The starting design is a nanobody (VHH) of 115 residues, directed at a steroid delta-isomerase from Alphaproteobacteria.

Target sequence: MTSPDQMVRAVQSYVEAFDKGDPEMVVALFAADATVEDPVGTPPHVGHEAIRAFYTKSMQTGAKLHLDGPVRVAGDTAAFAFHVGFAKPGMQVDVIDLFRFGPDGKVVSMQAFFGPTNMKGF

Starting design: EVQLVESGGGLVQAGESLRLSCAASGSLGLVYLLGWYRQPPGKQREGVAAIFVGDPLFYAESVKGRFAISKANAKNTVYLQMNSLRPEDTAVYYCKVIDEDGTYWGQGTQVTVSS

This is the structural model for those sequences.
């Protein structure tokens, strides 16, 4: 079972990956067959190759993640609110992510909650 | 300089379909958003459908299941397939692109759906 501290550190590494523009730091958090549903309601990205492609493209925008409060942890899940800033000013997305962890401490699924009402300057 | 040109609008009967196209002249930088907006008579412009960076698709609730946005990167073109049109879909439809260098709007194309 993944500890609360391990879950918080995984979220912090995720945020740092965007600060560094390093999609491999994101991929390293995920299980080999993990899913990323970003946002919820869209087809998930499945496995490391698809996840790498998604985050590589996302980081090209200069996206930076800013936590909007503490990471919440319960069971094998971390939930955290954050907003995304971009290289182009005046644009922001407000997001909540859920990370569900497997027994080896890797993220097995990620869901991002945002929609048009959370997108400012678009 | 990027310019957007919409086409495909017109007058149709309720229940029919239209396909809008938006072609970008010039070279786009890194694209943040490709979208369709509409302005119904006497109302403010509203979002209809968009492709966000990373390729997620967004739709207004009023058009989900009826409209489909897509793109053809080789042609610098974004499309809006509008099926099962209703009178309340009557509006001027605008193409919008946001890239790393700017925000661009088309001049609009009229869609009129008669009952």
């Amino acid at each position: 079972m993944t500890s609360p501290d391990q879950m918080v550190r995984a979220v912090q590494s995720y945020v740092e990956a965007f600060d560094k523009g390093d999609p491999e730091m994101v991929v390293a958090l995920f299980a080999a067959d993990a899913t990323v549903e970003d946002p919820v309601g869209t087809p998930p990205h499945v496995g490391h190759e698809a996840i790498r492609a998604f985050y590589t493209k996302s980081m090209q925008t200069g996206a930076k993640l800013h936590l909007d409060g503490p990471v919440r942890v319960a069971g094998d899940t971390a939930a955290f609110a954050f907003h995304v800033g971009f290289a182009k000013p005046g644009m922001q997305v407000d997001v909540i992510d859920l990370f569900r962890f497997g027994p080896d401490g890797k993220v097995v699924s990620m869901q991002a909650f945002f929609g048009p009402t959370n997108m400012k300057g678009f | 300089e990027v310019q957007l040109v919409e086409s495909g609008g017109g007058l149709v009967q309720a229940g029919e379909s239209l396909r809008l196209s938006c072609a970008a002249s010039g070279s786009l930088g890194l694209v943040y958003l490709l979208g369709w907006y509409r302005q119904p008579p006497g109302k403010q412009r509203e979002g209809v459908a968009a492709i966000f960076v990373g390729d997620p698709l967004f739709y207004a609730e009023s058009v989900k299941g009826r409209f489909a946005i897509s793109k053809a990167n080789a042609k610098n073109t974004v499309y809006l397939q509008m099926n099962s049109l209703r009178p309340e879909d009557t509006a001027v439809y605008y193409c919008k692109v946001i890239d790393e260098d700017g925000t661009y709007w088309g001049q609009g194309t009229q869609v009129t759906v008669s009952s």

Residues are numbered sequentially along each chain, not by an antibody scheme. The structures and all effects on binding are computed predictions, presumably reasonable but never measured.

The binder covers a largely hydrophobic surface made mostly of loops. In CDR1, L30 lies against target Q60 and T61, Y32 reaches from target T61 to M91, and L33 touches target F122. In CDR2, F52 and F58 cover the stretch around target F114 and M119, P56 meets target P39, and D55 forms a salt bridge with target K57. From CDR3, I98 rests on target K88, M91 and F122.

## Round 1: position 52

The first swap is F to L at position 52, where the ring contacts target F114, M119 and F122. The variant's predicted binding is on par with that of the starting design, which is retained. L52 loses F114 but keeps M119 and F122, suggesting that a smaller hydrophobic group can do the essential packing.

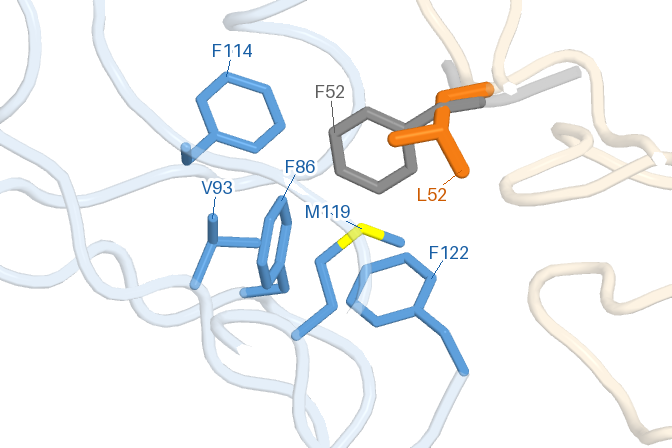
F to L at position 52 beside target F114, M119 and F122, with the old side chain gray, the new one orange and target residues blue. These views use one predicted model apiece and draw its polar contacts as dashes; the text follows the consensus of the predictions, so the two can differ.

## Round 2: positions 53, 99 and 101

This round combines V to I at position 53, D to E at 99 and D to Y at 101. V53 rests on target T61, while both aspartates only graze target K88. With these swaps, predicted binding holds steady, and none is kept. The new residues repeat the old contacts, and binder F52 slips off target F114.

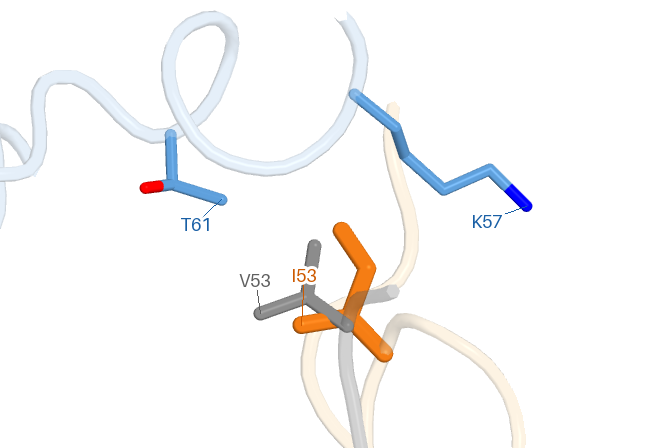
V to I at position 53, with target K57 and T61.

## Round 3: positions 30, 96 and 102

The swaps are L to I at position 30, K to R at 96 and G to P at 102. L30 contacts target Q60 and T61, while K96 and G102 brush target F122 and K88, respectively. The set is predicted to make no difference to binding and is dropped. I30 packs as leucine did, and new hydrogen bonds, from R96 to the target's F122 backbone and from the binder's D101 backbone to target K88, bring no evident net gain.

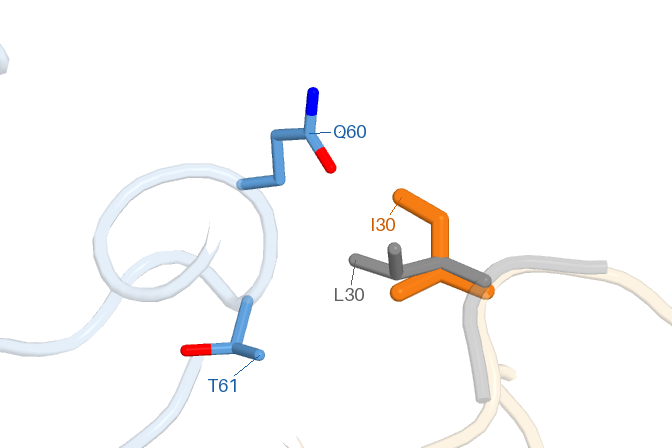
L to I at position 30, with target Q60 and T61.

## Round 4: positions 30, 52 and 101

Next come L to Y at position 30, F to N at 52 and D to G at 101. L30 lies on target Q60 and T61, F52 covers the patch around target F122, and D101 hardly reaches target K88. The binder bearing them underperforms the starting design in the prediction and cannot be placed reliably. A polar amide on a hydrophobic patch is a plausible cause, though the swaps cannot be separated.

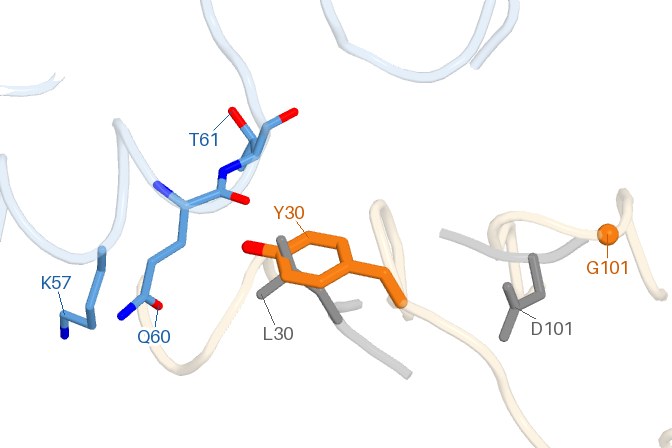
L to Y at position 30 and D to G at 101, with target K57, Q60 and T61.

## Round 5: position 58

The swap is F to W at position 58, whose ring lies across target P39, F114, G115, P116 and M119. This variant's computed binding is far weaker than that of the starting design. No dependable pose emerges, but the larger indole may simply not fit where phenylalanine does.

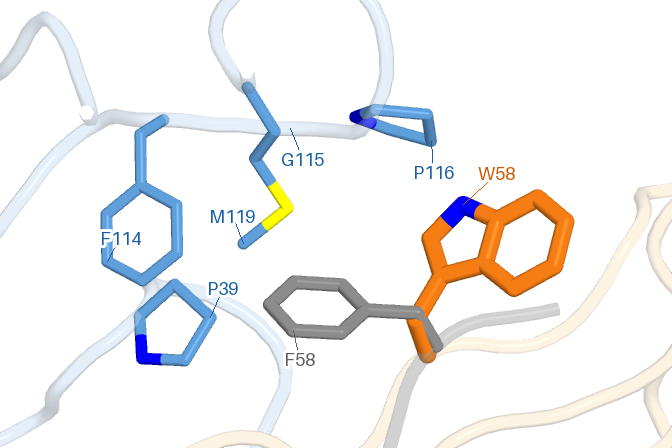
F to W at position 58, with target P39, F114, G115, P116 and M119.

## Round 6: positions 52 and 102

F to Y at position 52 is paired with G to E at 102. F52 sits on target F114, M119 and F122, and G102 skims target K88. With this pair, modelled binding is essentially unchanged, so the starting design stays. Y52 holds M119 and F122, and E102 forms no salt bridge. Binder L30 leaves target Q60 and binder F58 leaves target M119, perhaps offset by framework K71 moving away from the like-charged target K57.

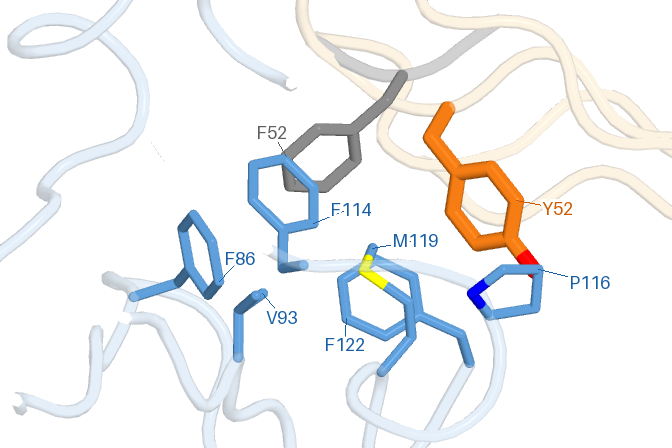
F to Y at position 52, with target F86, F114, M119 and F122.

## Round 7: position 32

The swap is Y to L at position 32. Y32 contacts target T61, F86, K88 and M91 and hydrogen bonds to the backbone at T61 and K88. The change is expected to leave binding as it was and is not adopted. L32 keeps only the packing on T61 and M91, so hydrophobic contact may matter more here than hydrogen bonding.

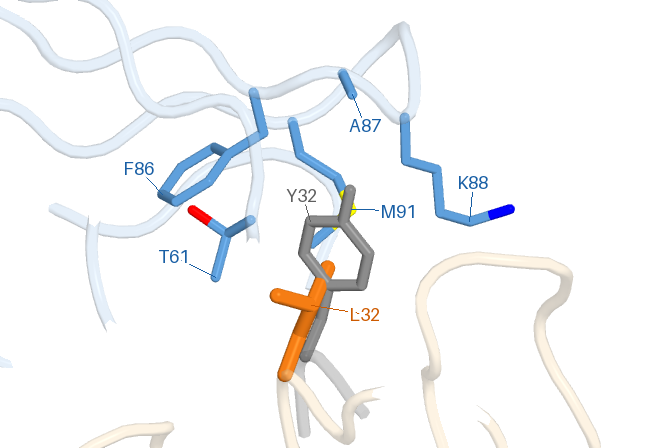
Y to L at position 32, with target T61, F86, K88 and M91.

## Round 8: position 33

Here the swap is L to Y at position 33, which touches target F122. The binder bearing it is predicted to perform like the starting design, and leucine stays. Y33 also reaches target M119, and binder K96 gains a hydrogen bond to the target's F122 backbone. There seems to be room for a ring, but no reward.

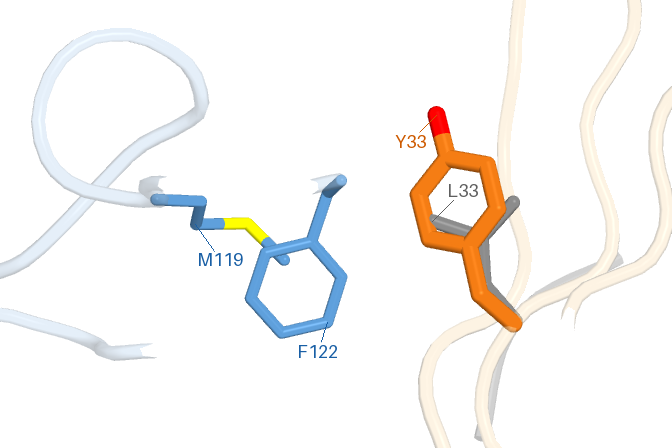
L to Y at position 33, with target M119 and F122.

## Round 9: positions 33, 52 and 54

The swaps are L to V at position 33, F to D at 52 and G to R at 54. L33 and F52 both press on target F122, while G54 lies just within reach of target F54 and K57. Predicted binding for this variant is much weaker than for the starting design, and its placement is uncertain. Burying an aspartate could be costly, as could an arginine near K57, but neither is tested alone.

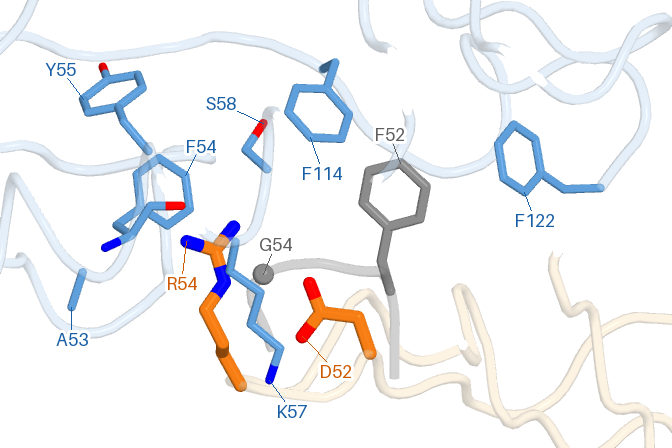
F to D at position 52 and G to R at 54, laid onto the earlier design's pose, with target F54, K57, F114 and F122.

## Round 10: positions 52 and 101

F to Y at position 52 now accompanies D to Y at 101. F52 contacts target F114, M119 and F122, and D101 is marginal to target K88. With both swaps, predicted binding improves, making this the best design so far.

Y52 keeps M119 and F122, and Y101 remains peripheral. Binder V53 gains target F86 and F122, and binder P56 gains target F114, while CDR1 loosens from target Q60 and T61. Each swap has already appeared in a neutral combination, so the gain may reflect a joint resettling of the loops.

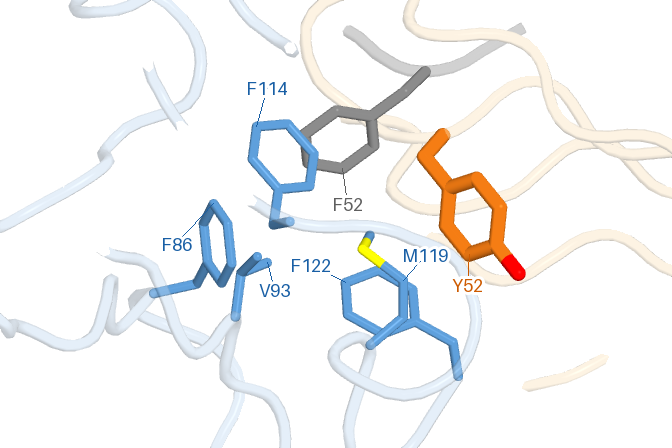
F to Y at position 52, with target F86, F114, M119 and F122.

## Round 11: position 56

The swap is P to L at position 56, which rests on target P39 and F114. It is predicted to improve binding and is carried forward. L56 has the same partners, while binder F58 gives up F114. The more flexible hydrophobic side chain may fill this spot better.

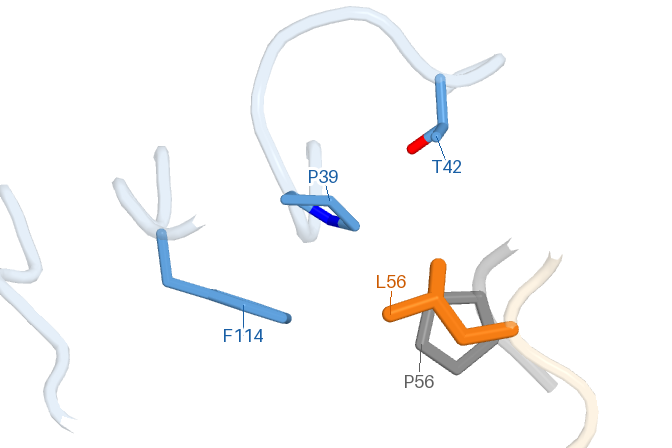
P to L at position 56, with target P39, T42 and F114.

## Round 12: positions 30, 99 and 100

This round makes L to I at position 30, D to Q at 99 and E to I at 100. L30 now only grazes target T61, the D99 backbone hydrogen bonds to target K88, and E100 brushes that lysine. In the prediction, this binder falls far short of the best design so far. I30 settles on T61 and I100 on target A87 and K88, but positions 99 and 32 lose their hydrogen bonds to K88, and binder F58 leaves target G115. The added packing may come at the expense of the surrounding fit.

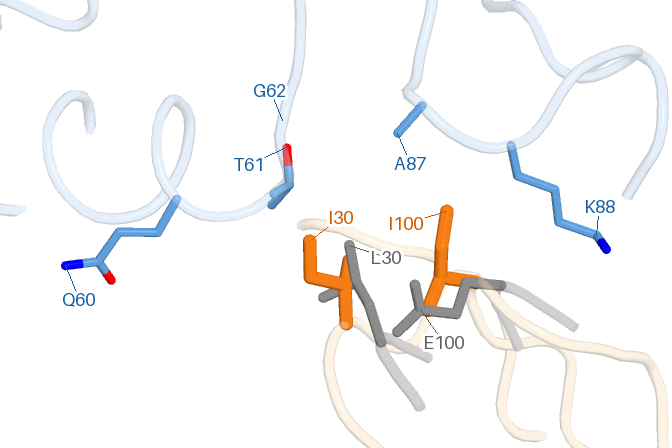
E to I at position 100 and L to I at 30, with target Q60, T61, A87 and K88.

## Round 13: position 96

The swap is K to V at position 96, which scarcely touches target F122. The variant's expected binding is far weaker than that of the best design so far. V96 has no stable target contact, and binder F58 loses target G115. These changes hardly explain the drop. Since F122 ends the target chain, a positive charge may complement its terminal carboxylate, which would fit the tolerance of arginine in round 3.

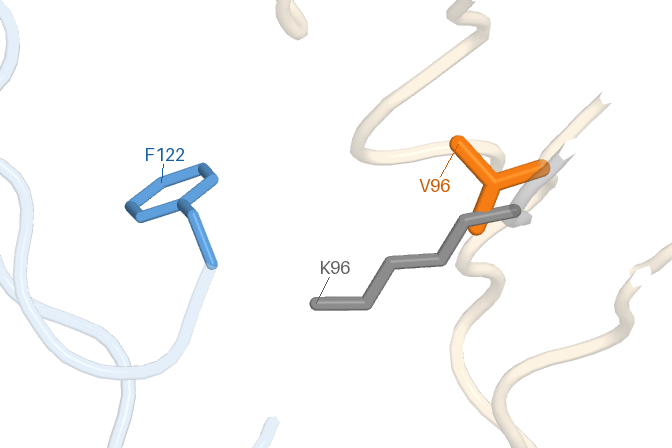
K to V at position 96, with target F122.

## Round 14: position 53

The swap is V to F at position 53, lying against target T61, F86 and F122. With it, computed binding strengthens, and the swap is kept. F53 retains these partners, and its backbone hydrogen bonds to target K57. Binder Y32 regains its bond to the target's T61 backbone, and binder F58 touches target M119. A ring likely fills the space by the target's phenylalanines more completely than valine.

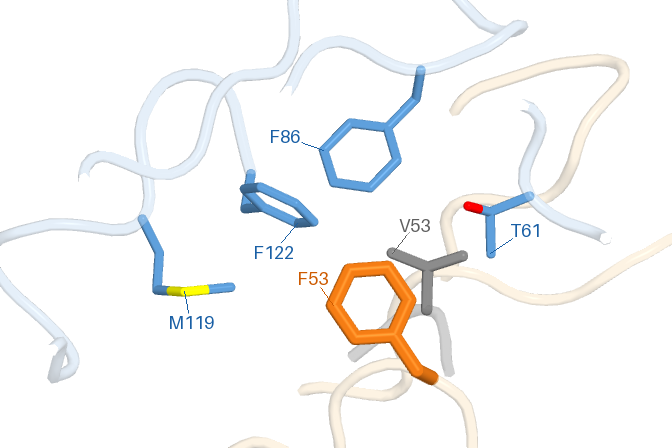
V to F at position 53, with target T61, F86, M119 and F122.

## Round 15: position 58

The swap is F to V at position 58, currently on target G115, P116 and M119. It is predicted to impair binding and is discarded. V58 reaches only P116. Together with the tryptophan result, this suggests a site closely matched to phenylalanine.

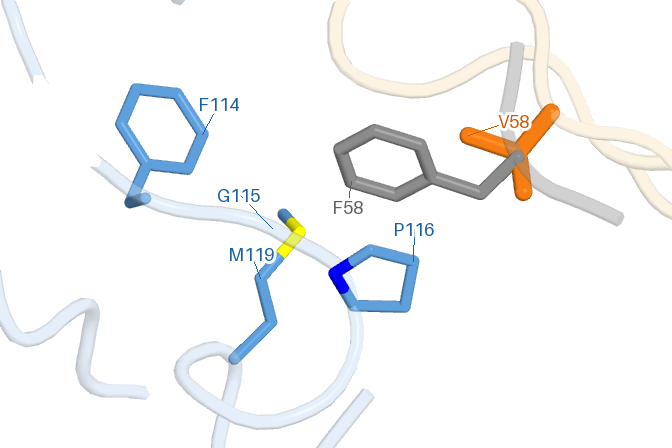
F to V at position 58, with target F114, G115, P116 and M119.

## Round 16: positions 99, 100 and 102

The swaps are D to E at position 99, E to L at 100 and G to A at 102, all at residues with only glancing contact to target K88. The binder bearing them is predicted to outperform the best design so far and replaces it.

The E99 backbone hydrogen bonds to K88, L100 rests on target A87, and A102 stays peripheral. Binder F58 recovers target F114, while binder F53 leaves target T61. Unlike round 12, this set combines packing at 100 with an acid and a backbone bond at 99, which may explain the difference, although no swap is isolated.

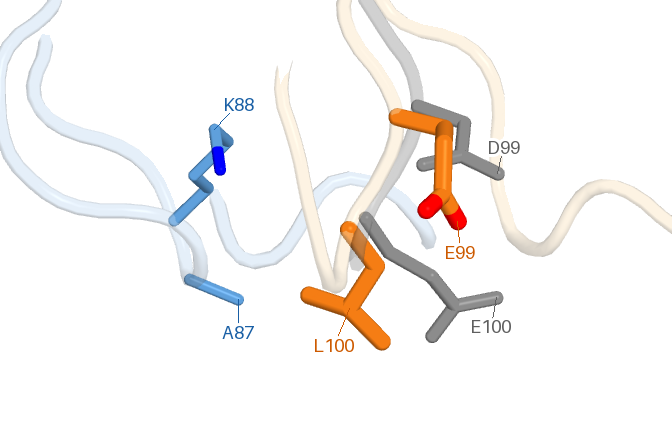
E to L at position 100 and D to E at 99, with target A87 and K88.

## Round 17: positions 52, 98 and 101

This round combines Y to I at position 52, I to F at 98 and Y to E at 101. Y52 contacts target M119 and F122, I98 contacts target K88, M91 and F122, and Y101 skims K88. The variant's modelled binding is much weaker than that of the best design so far.

The new residues keep these partners, and F98 adds target G121. However, framework Y37 loses a hydrogen bond to the target's F122 backbone, and binder F53 and F58 leave target M119 and F114, respectively. Altered shapes around F122 may disturb the packing, but the responsible swap is unknown.

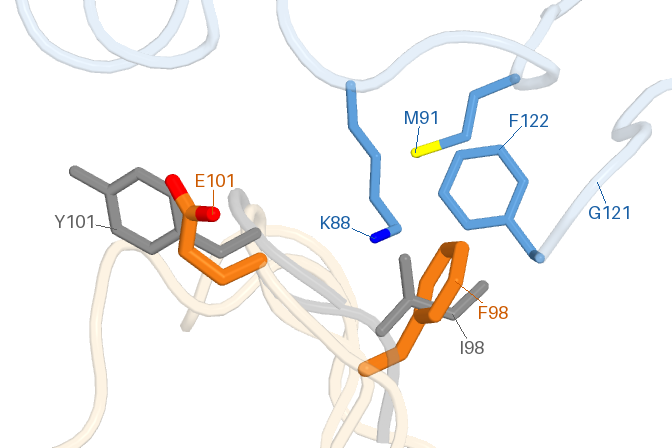
I to F at position 98 and Y to E at 101, with target K88, M91, G121 and F122.

## Round 18: position 56

The swap is L to N at position 56, against target P39 and F114. With asparagine, predicted binding weakens sharply, and no trustworthy pose is found. The two side chains are similar in size, so polarity is the likely problem on this nonpolar surface.

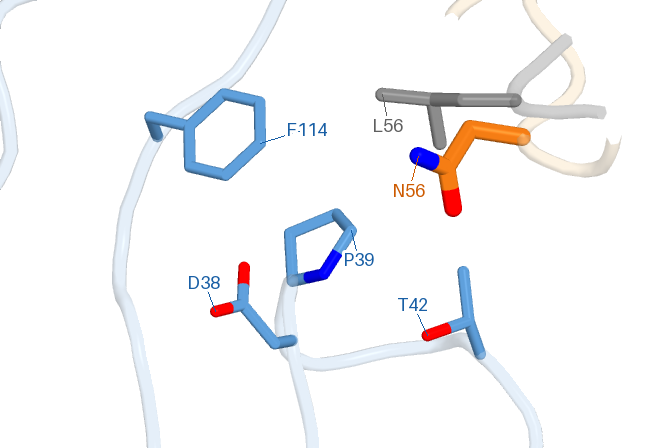
L to N at position 56, with target D38, P39, T42 and F114.

## Round 19: position 32

The swap is Y to Q at position 32. Y32 contacts target T61, F86, K88 and M91 and hydrogen bonds to the T61 backbone. The change is expected to weaken binding and is not kept. Q32 only brushes target M91 and F122, and binder L30, L33 and Y37 lose their contacts, despite gains elsewhere such as binder Y101 on target F86. As leucine was tolerated earlier, the position seems to need hydrophobic bulk.

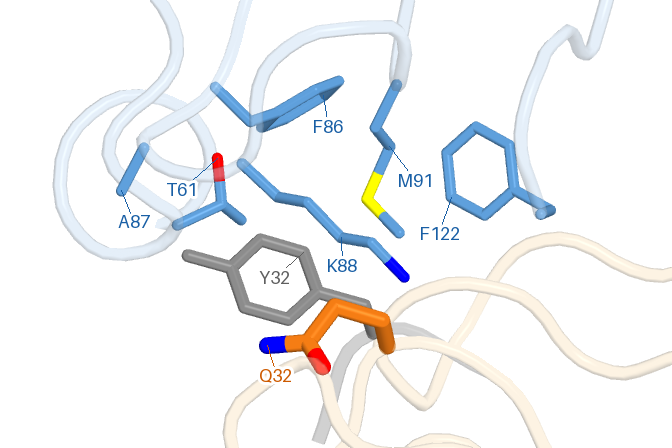
Y to Q at position 32, with target T61, F86, K88, M91 and F122.

## What the predictions favor

The best design overall comes from round 16 and carries Y52, F53, L56, E99, L100, Y101 and A102. Its interface is modelled with confidence, and its predicted binding is far better than that of the starting design.

Final design: EVQLVESGGGLVQAGESLRLSCAASGSLGLVYLLGWYRQPPGKQREGVAAIYFGDLLFYAESVKGRFAISKANAKNTVYLQMNSLRPEDTAVYYCKVIELYATYWGQGTQVTVSS

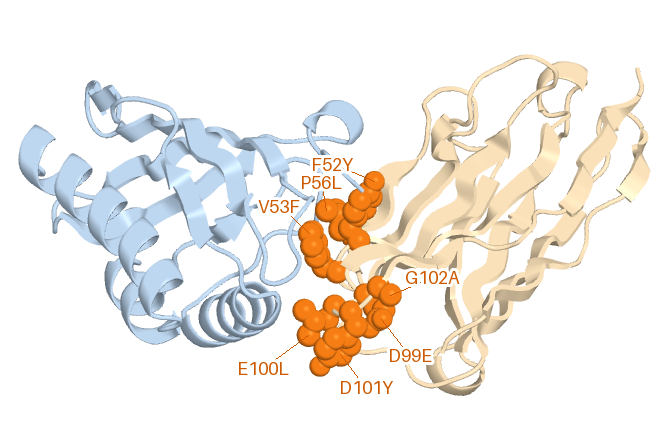
The final complex, with the target pale blue, the binder pale orange and the side chains that differ from the start as orange spheres.

The predictions favor a hydrophobic CDR2 fitted to target F86, F114, M119 and F122. That means tyrosine, phenylalanine or leucine at binder position 52, phenylalanine at 53 and 58, and leucine at 56 against target P39. In CDR1, position 32 prefers tyrosine or leucine near target T61 and M91. Binder L33 and I98 complete the packing around target F122.

At the polar margins, the favored design keeps binder K96 and Y37 at the target's F122 backbone and pairs binder D55 with target K57. It also places binder E99 and L100 along target K88 and A87, though these are supported only as part of a set.

The predictions disfavor polar amides at binder positions 32 and 56, tryptophan or valine at 58, and valine at 96. Polar or charged residues at 52 and a bulkier residue at 98 are also suspect, but on evidence from combined swaps alone.